Q: The target is the Rap1a immunity protein domain-containing protein from Alphaproteobacteria, with this sequence: MKNLIIGTLLLCITIISKPSYSQGNPEDQYRQMGGVVGLTELCFETKELETALFQQVGNVFYTSPEMGRVMFELLYVYFDSYEVAKSKKVIWNGTLQAYNTNIFDCSEENKTVIKSFEQQLIAGLK
The starting binder is a nanobody, its residues numbered sequentially along the chain: QVQLVESGGGLVQAGGSLRLSCAASGSLSRVLAMGWYRQAPGKQRELVAAIFKKGNLIYADSVKGRFTLSRDNAKNTVYLQMNSLKPEDTAVYYCNVRKNGEYWGQGTQVTVSS

The predicted pose of the binder on its target:
Amino acid sequence: MKNLIIGTLLLCITIISKPSYSQGNPEDQYRQMGGVVGLTELCFETKELETALFQQVGNVFYTSPEMGRVMFELLYVYFDSYEVAKSKKVIWNGTLQAYNTNIFDCSEENKTVIKSFEQQLIAGLK
Amino acid sequence: QVQLVESGGGLVQAGGSLRLSCAASGSLSRVLAMGWYRQAPGKQRELVAAIFKKGNLIYADSVKGRFTLSRDNAKNTVYLQMNSLKPEDTAVYYCNVRKNGEYWGQGTQVTVSS
């Protein structure tokens, strides 16, 4: 498969998610989630990832007030990335520490890719 | 820069309902979240419910299904509908706004008698 958008995007996300999340920059994780939610909303009406995220946010605030304060800081990053995704149709790449240059559209290929990212991120929420 | 005024507290029997209101005024253009905390005597202030700028809601587990947080953006007001009240809900309830920092209301007493 030569330079397929699906293959490249899935590989980048899988590689970035796997090494990054195991060694973990939480700001990159929240920036990625905001981007995925923003891009998903361009093509779909579902809110699965955002719903799962905010259930976890509620659990953290209930369990630990100190972690709740940290969570608010991460949510600024999440909402900022969401707005970038909605307006500019790009998503954060943690390996490059930059937004990607490819403009997202709602082609069937890209819809399949963004749903796969969404499900991977949902599965990673604890 | 932000002022918060709570109302709607009071004394109610267990199983009853109350509706709290929090009206915000001042510069509100970058609010991340609005919500309610409560503090019982001798306890730390704890989150009850919050609504985020996209309308996302969180609730403490102890109030989920009994309390409903809502927002009227035109009036910059949040409401906490408290149903099926229990004596353990007795506390001072504080409105909270998160923006660049935190802003708090004066608190309104809710007392639930058995």
All structures and effects discussed here are computed by a structure prediction model, not measured, and real binding may differ. The first mutant is Phe52Tyr, in the binder's CDR2 loop. How does it compare with the starting design?

A: Phe52Tyr is expected to be a weaker binder, so the starting design remains the incumbent. In that design, the binder's Phe52 sits among four greasy target residues: Phe54, Phe72, Leu75 and Phe79. The tyrosine in its place can't be positioned with confidence, so its new contacts are unknown. Tyrosine is phenylalanine plus a polar hydroxyl, and a plausible inference is that this extra group is unwelcome in such oily surroundings.

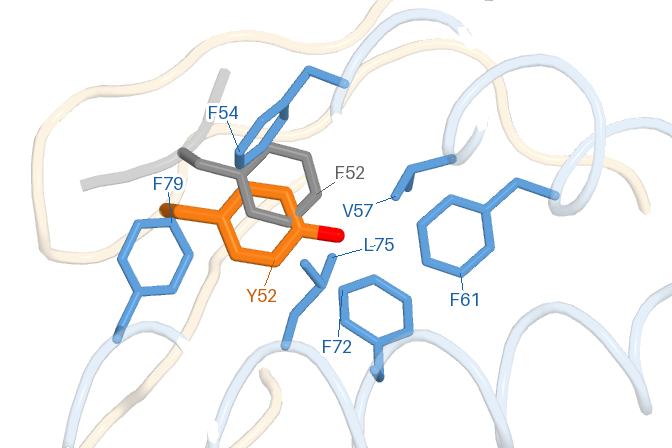
Close-up of Phe52Tyr, with the old side chain in gray, the new one in orange and target residues, including Phe54, Phe72, Leu75 and Phe79, in blue. Throughout, dashed lines are the polar contacts of just the one model drawn; the text goes by what most predictions agree on, which may be fewer bonds.

Q: The next mutant is Phe52Tyr/Ile58Val/Asn100Lys, again built on the starting design. It repeats the first change, trims a CDR2 side chain and adds a positive charge in CDR3. What is the prediction?

A: This triple mutant is probably a poorer predicted binder, though with less certainty than the single change, and the incumbent stays. Before the changes, the binder's Ile58 lies against Phe54, Val57, Gly58 and Phe61 of the target, while its Asn100 has no steady contact there. None of the three new side chains is placed confidently. Phe52Tyr is already expected to hurt by itself, but the shares of Ile58Val and Asn100Lys can't be separated from it.

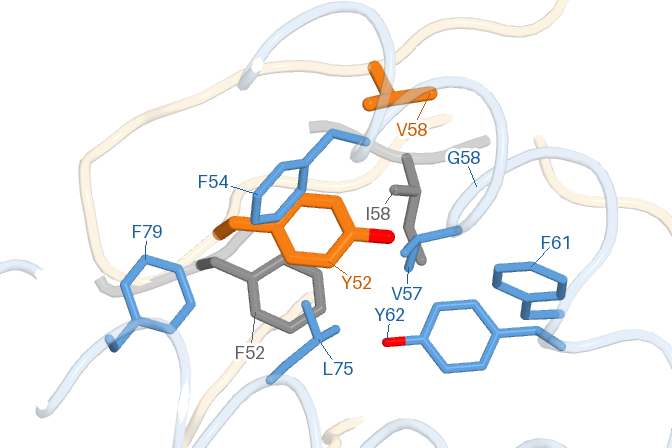
Close-up of Phe52Tyr and Ile58Val, with target residues including Phe54, Val57, Gly58, Phe61, Leu75 and Phe79.

Q: Now take Leu32Ile/Lys53Pro/Asn100Gly, one change in each of the three CDRs, still on the starting design. Is this mutant stronger or weaker?

A: It is expected to be a stronger binder, and all three changes carry forward in the new incumbent. In CDR1, the binder's Leu32 touches Phe72, Tyr76 and Phe79 of the target; Ile32 keeps the last two and exchanges Phe72 for Leu75. In CDR2, Lys53 has no steady contact, whereas Pro53 rests against the target's Phe79. In CDR3, Gly100 makes only a faint contact with Tyr76, where Asn100 had nothing steady. One reading is that replacing a charged lysine with a nonpolar proline suits a spot beside Phe79, but the changes came together and none can claim the credit.

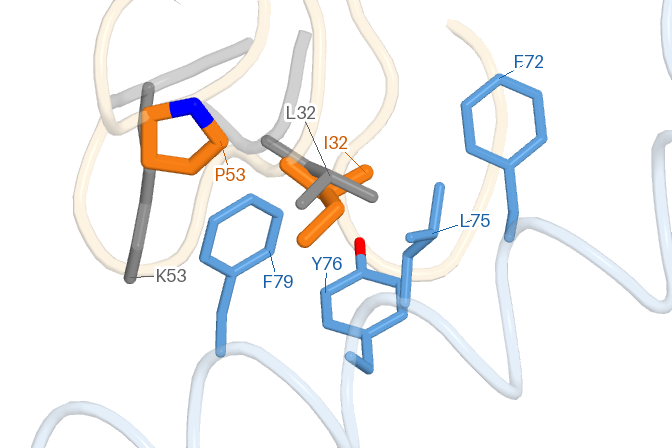
Close-up of Leu32Ile and Lys53Pro, with target residues Phe72, Leu75, Tyr76 and Phe79.

Q: With those three changes in place, consider Arg98Lys in CDR3, which swaps one positive side chain for another. Does the swap matter?

A: Arg98Lys is a poorer predicted binder than the incumbent, so Arg98 stays. The contacts don't explain why: both the binder's Arg98 and its replacement Lys98 lie against the target's Phe72, and no other change in contact appears. The lesson is limited to this: keeping the charge isn't enough to keep the predicted strength.

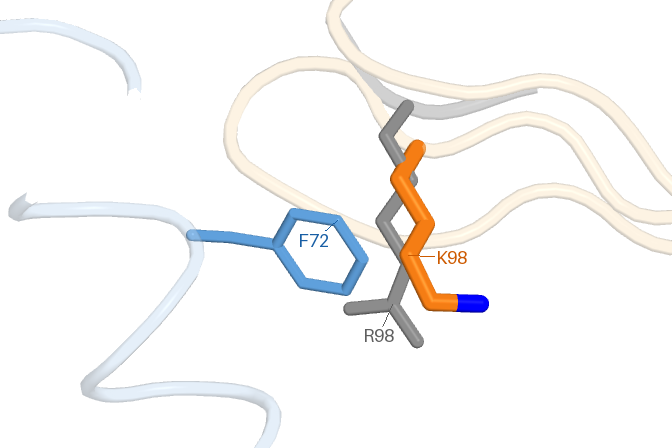
Close-up of Arg98Lys, with target residue Phe72.

Q: Lys54Arg makes the opposite kind of swap, lysine to arginine, in CDR2. What is expected of it?

A: Lys54Arg is expected to help, and it joins the incumbent. The binder's Lys54 already forms salt bridges with the target's Glu41 and Glu50 and packs against Glu50, Phe79 and Tyr82. Arg54 keeps all of that and adds a hydrogen bond to Tyr82. Elsewhere, the backbone of the binder's Arg30 gains a hydrogen bond to Tyr76, while Asn56 loses its own to Glu50. The likely benefit is that arginine holds the same positive charge but has more groups able to hydrogen-bond.

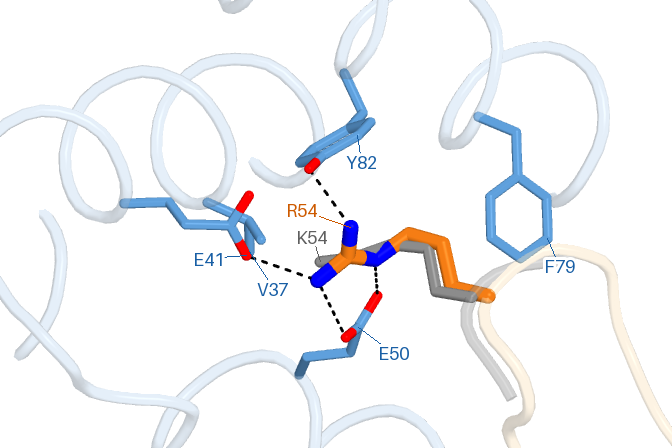
Close-up of Lys54Arg, with target residues including Glu41, Glu50, Phe79 and Tyr82.

Q: Return to CDR3 for Arg98Tyr, which gives up the positive charge for an aromatic ring. How does that mutant fare?

A: Arg98Tyr is a better predicted binder, and Tyr98 is carried forward. The binder's Arg98 touched only Phe72 of the target. Tyr98 lies against Arg69, Phe72, Glu73 and Tyr76, and also hydrogen-bonds to Glu73. Asn56 of the binder regains its hydrogen bond to Glu50, and Ile58 gains contact with Val57. A reasonable inference is that tyrosine suits this mixed patch because its ring can pack while its hydroxyl can hydrogen-bond.

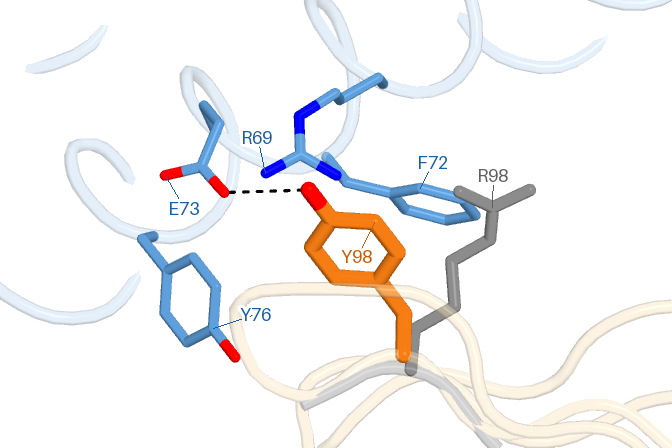
Close-up of Arg98Tyr, with target residues Arg69, Phe72, Glu73 and Tyr76.

Q: Pro53Trp puts a much larger side chain into CDR2, at a position already changed once. What does the added bulk do?

A: Pro53Trp is predicted to be harmful, so the incumbent keeps Pro53. The binder's Pro53 touches the target's Phe79; Trp53 holds that contact and reaches Glu83 as well. Meanwhile, Ile58 of the binder loses its contact with Val57. More contact at the mutated position clearly doesn't guarantee a better prediction. Part of the cost may be that a large, mostly greasy ring gains little beside a charged glutamate, though the contacts don't settle the matter.

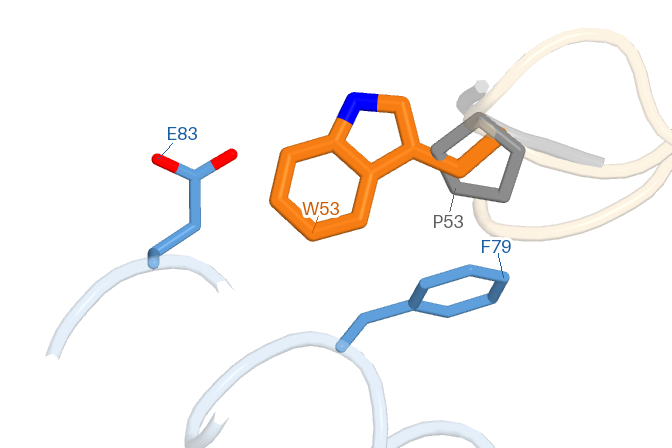
Close-up of Pro53Trp, with target residues Phe79 and Glu83.

Q: In CDR1, Ile32Ala cuts the side chain down to a single methyl group. Can the interface tolerate that?

A: No: Ile32Ala is expected to be a far weaker binder, and Ile32 remains in the incumbent. That isoleucine touches Phe72, Leu75, Tyr76 and Phe79 of the target, and Ala32 reaches only Tyr76. The natural inference is that alanine is too small to cover this greasy surface.

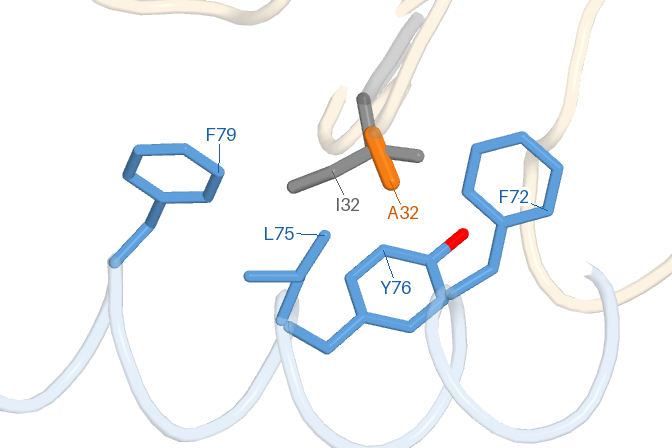
Close-up of Ile32Ala, with target residues Phe72, Leu75, Tyr76 and Phe79.

Q: Ile58Leu, in CDR2, keeps the side chain greasy and the same size but changes its branching. Does the shape make a difference?

A: Ile58Leu is predicted to be harmless, about level with the incumbent, which therefore stays as it is. Like the binder's Ile58, Leu58 packs on Phe54, Val57, Gly58 and Phe61 of the target. Since the two side chains match in size and greasiness, it makes sense that either can fill this site.

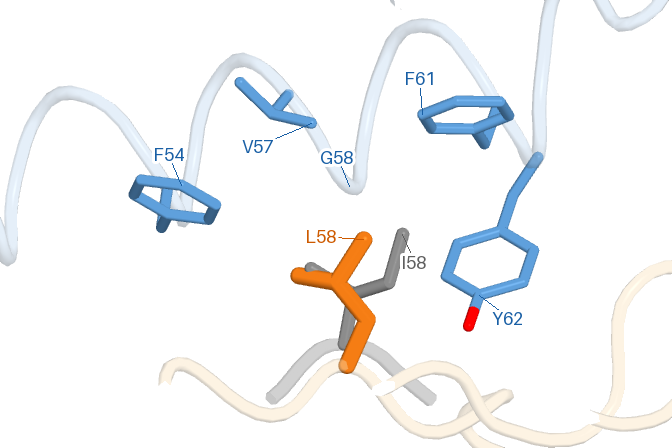
Close-up of Ile58Leu, with target residues including Phe54, Val57, Gly58 and Phe61.

Q: Next is Lys99Arg in CDR3, a lysine-to-arginine change like the one at position 54. Does it have the same effect?

A: It doesn't: Lys99Arg is expected to make little difference, and the incumbent is unchanged. In the incumbent, the binder's Lys99 only grazes the target's Tyr76, and Arg99 does the same. Ile58 of the binder loses contact with Val57, with no clear consequence. The probable reason is that position 99 has no acidic partner on the target, unlike position 54, so arginine has little to improve.

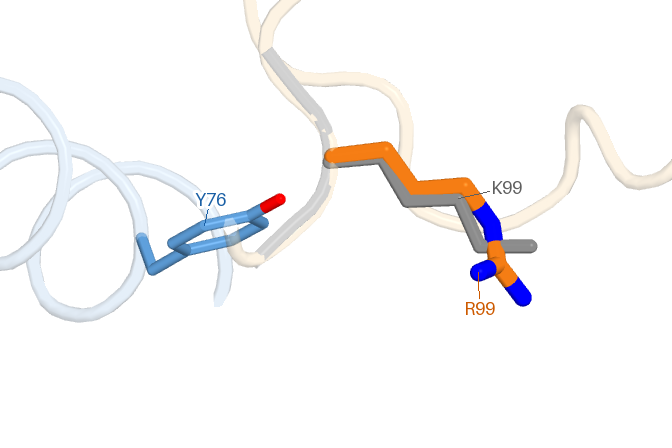
Close-up of Lys99Arg, with target residue Tyr76.

Q: Ile58Asp tests position 58 again, this time with a negative charge. What happens to the prediction?

A: Ile58Asp is a poorer predicted binder, and Ile58 is retained. The isoleucine's packing on the target's Phe54, Val57, Gly58 and Phe61 shrinks to faint contacts with the last three. The binder's Glu102 gains a salt bridge with the target's Arg69, yet that doesn't rescue the mutant. A small charged side chain is presumably a poor match for a mostly greasy surface.

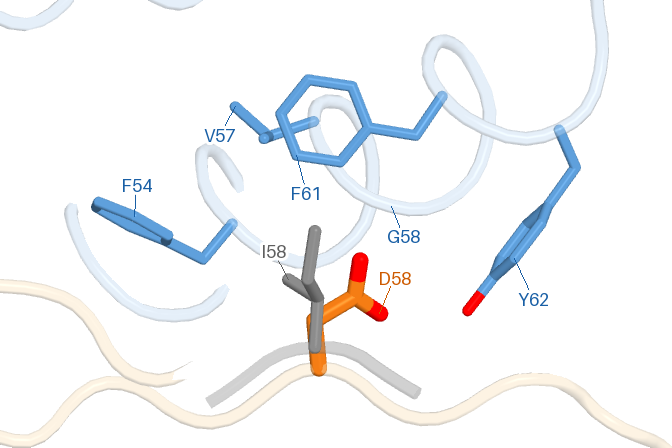
Close-up of Ile58Asp, with target residues including Phe54, Val57, Gly58 and Phe61.

Q: Asn56Arg brings a long, positive side chain to another CDR2 position, within reach of the target's Glu50. Is it helpful?

A: Asn56Arg is predicted to be neither helpful nor harmful, so Asn56 stays in the incumbent. The binder's Asn56 hydrogen-bonds to Glu50 and packs on Phe54 of the target. Arg56 forms a salt bridge with Glu50, hydrogen-bonds to Thr51 and packs on both Glu50 and Phe54. The contact list grows, but the prediction doesn't improve. Perhaps this is because Glu50 is already paired with the binder's Arg54, leaving a second positive charge little to add.

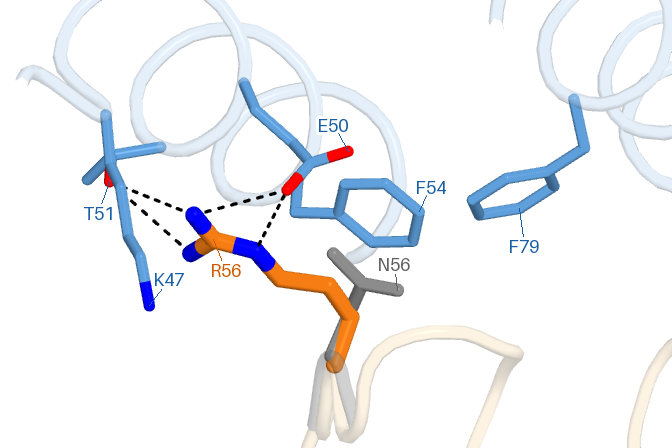
Close-up of Asn56Arg, with target residues including Glu50, Thr51 and Phe54.

Q: What if that partner is removed? Arg54Ile replaces the charged CDR2 side chain with a greasy one.

A: Arg54Ile is expected to hurt badly, and the incumbent keeps Arg54. The binder's Arg54 has salt bridges with Glu41 and Glu50 of the target, a hydrogen bond to Tyr82 and packing on Glu50, Phe79 and Tyr82, despite the like charge of Lys47 nearby. Ile54 touches only Glu50 and Phe54. The surroundings shift too: the binder's Phe52 loses Phe54, Leu75 and Phe79 and gains Gly58, while Arg30 packs on Phe79 and Pro53 on Phe54. The simplest inference is that isoleucine has no charge with which to answer the two glutamates.

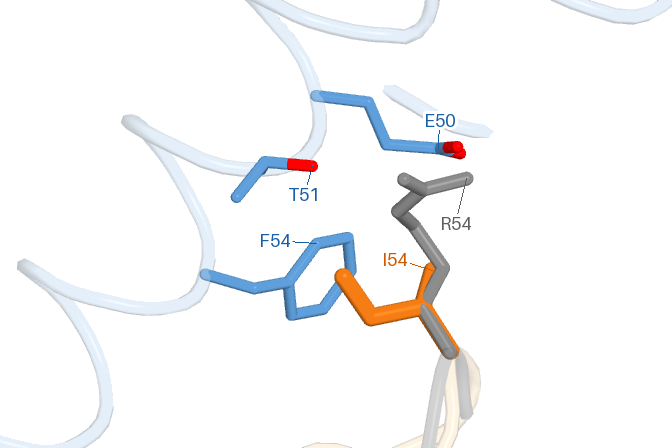
Close-up of Arg54Ile, with the old binder laid onto the new pose and target residues Glu50, Thr51 and Phe54.

Q: Phe52Val returns to the first position examined, now with a smaller greasy side chain instead of a polar one. How does it rank?

A: Phe52Val is a far poorer predicted binder, and Phe52 stays. Its packing on the target's Phe54, Phe72, Leu75 and Phe79 dwindles to a faint touch on Phe72. The binder's Arg54 also loses its salt bridge with Glu41 and its contacts with Tyr82. New contacts, from the binder's Pro53 and Arg54 to Phe54 and from Asp61 to Tyr62, don't make up for this. Valine is greasy but probably too small to fill the space left by the ring.

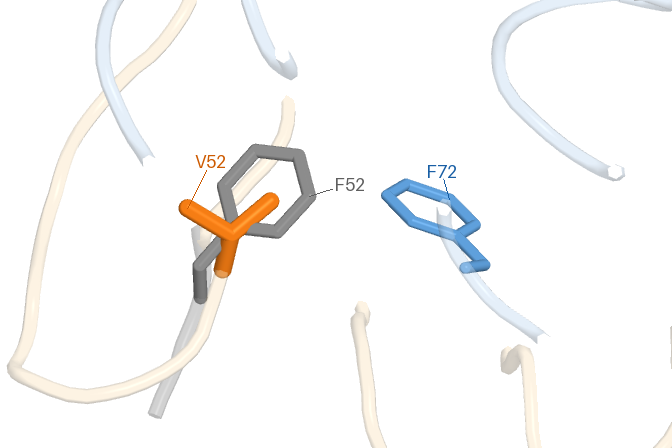
Close-up of Phe52Val, with the old binder laid onto the new pose and target residue Phe72.

Q: Phe52Leu leaves a larger greasy side chain than valine at the same position. Is leucine big enough?

A: Apparently not: Phe52Leu is also expected to be a far weaker binder, and the incumbent holds. Leu52 packs on the target's Phe72 but not on Phe54, Leu75 or Phe79. The binder's Arg54 again loses its salt bridge with Glu41 and its hydrogen bond to Tyr82, along with packing on Phe79. Pro53 and Arg54 pick up Phe54, and Ile58 picks up Tyr62, without compensating. Leucine lacks the broad, flat ring of phenylalanine, which may be what this cluster of aromatic residues favors.

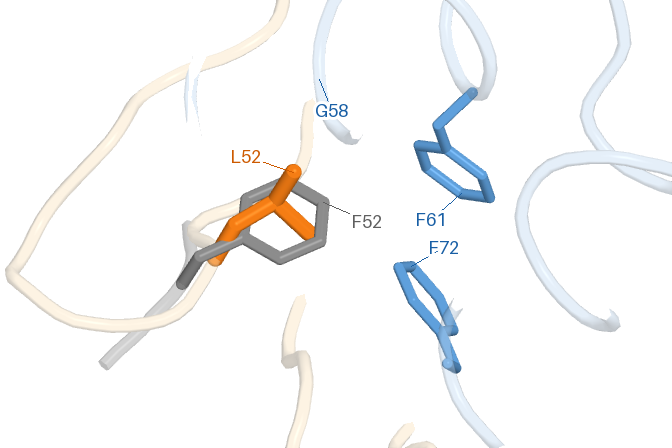
Close-up of Phe52Leu, with the old binder laid onto the new pose and target residues Gly58, Phe61 and Phe72.

Q: Tyr98Met, in CDR3, replaces the aromatic ring with a flexible greasy chain. Does methionine serve as well?

A: Tyr98Met is expected to hurt, so Tyr98 remains. The binder's Tyr98 packs on Arg69, Phe72, Glu73 and Tyr76 of the target and hydrogen-bonds to Glu73; Met98 keeps only Phe72. The binder's Glu102 gains a salt bridge with Arg69, Tyr37 gains packing on Phe61, and Ile58 trades Phe61 for Phe72. These gains don't offset the loss, plausibly because methionine has neither a ring nor a hydroxyl.

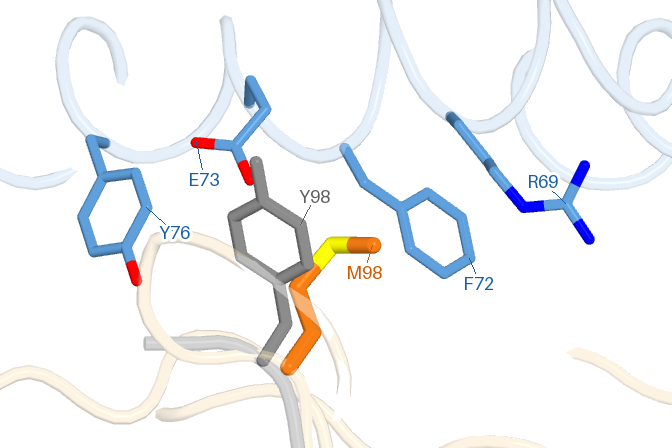
Close-up of Tyr98Met, with target residues Arg69, Phe72, Glu73 and Tyr76.

Q: Which design stands as the best overall, and how does it compare with the start?

A: The best is the incumbent carrying Leu32Ile/Lys53Pro/Lys54Arg/Arg98Tyr/Asn100Gly, which is expected to be a far stronger binder than the starting design. Its sequence is: QVQLVESGGGLVQAGGSLRLSCAASGSLSRVIAMGWYRQAPGKQRELVAAIFPRGNLIYADSVKGRFTLSRDNAKNTVYLQMNSLKPEDTAVYYCNVYKGGEYWGQGTQVTVSS

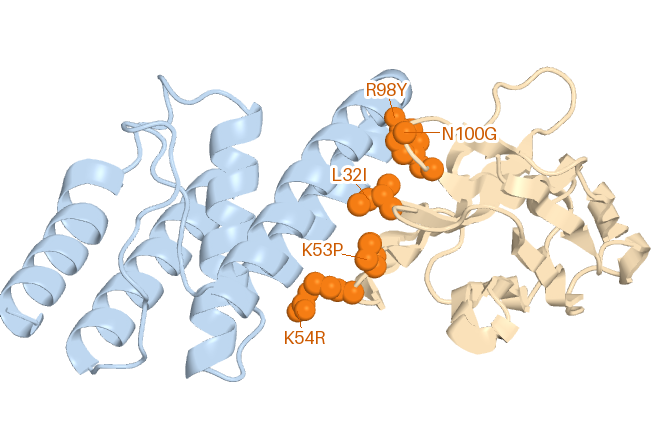
The whole final complex, with the target in pale blue, the binder in pale orange and the side chains that differ from the start as orange spheres.

Q: What, then, does this target want from a binder?

A: The predictions favor greasy side chains at the center and well-placed charge at the edge. At binder position 52, phenylalanine is preferred: tyrosine, valine and leucine are all expected to hurt. Position 32 needs a greasy side chain larger than alanine; isoleucine serves well, but its advantage over leucine is unproven because that change came with two others. Position 58 accepts isoleucine or leucine and should not carry aspartate.

Position 54 calls for a positive charge facing the target's Glu41 and Glu50, with arginine favored over lysine and isoleucine strongly disfavored. Position 98 favors tyrosine, which can both pack and hydrogen-bond; arginine and methionine are each predicted to be weaker there, and lysine weaker than arginine.

Other positions are more forgiving or less certain. Asparagine and arginine look equivalent at 56, as do lysine and arginine at 99. Proline is preferred to tryptophan at 53, but the separate benefits of Lys53Pro and Asn100Gly remain unknown. The things to avoid are polar or undersized side chains in the greasy center, loss of the charge at 54, and the assumption that more contacts always mean stronger predicted binding.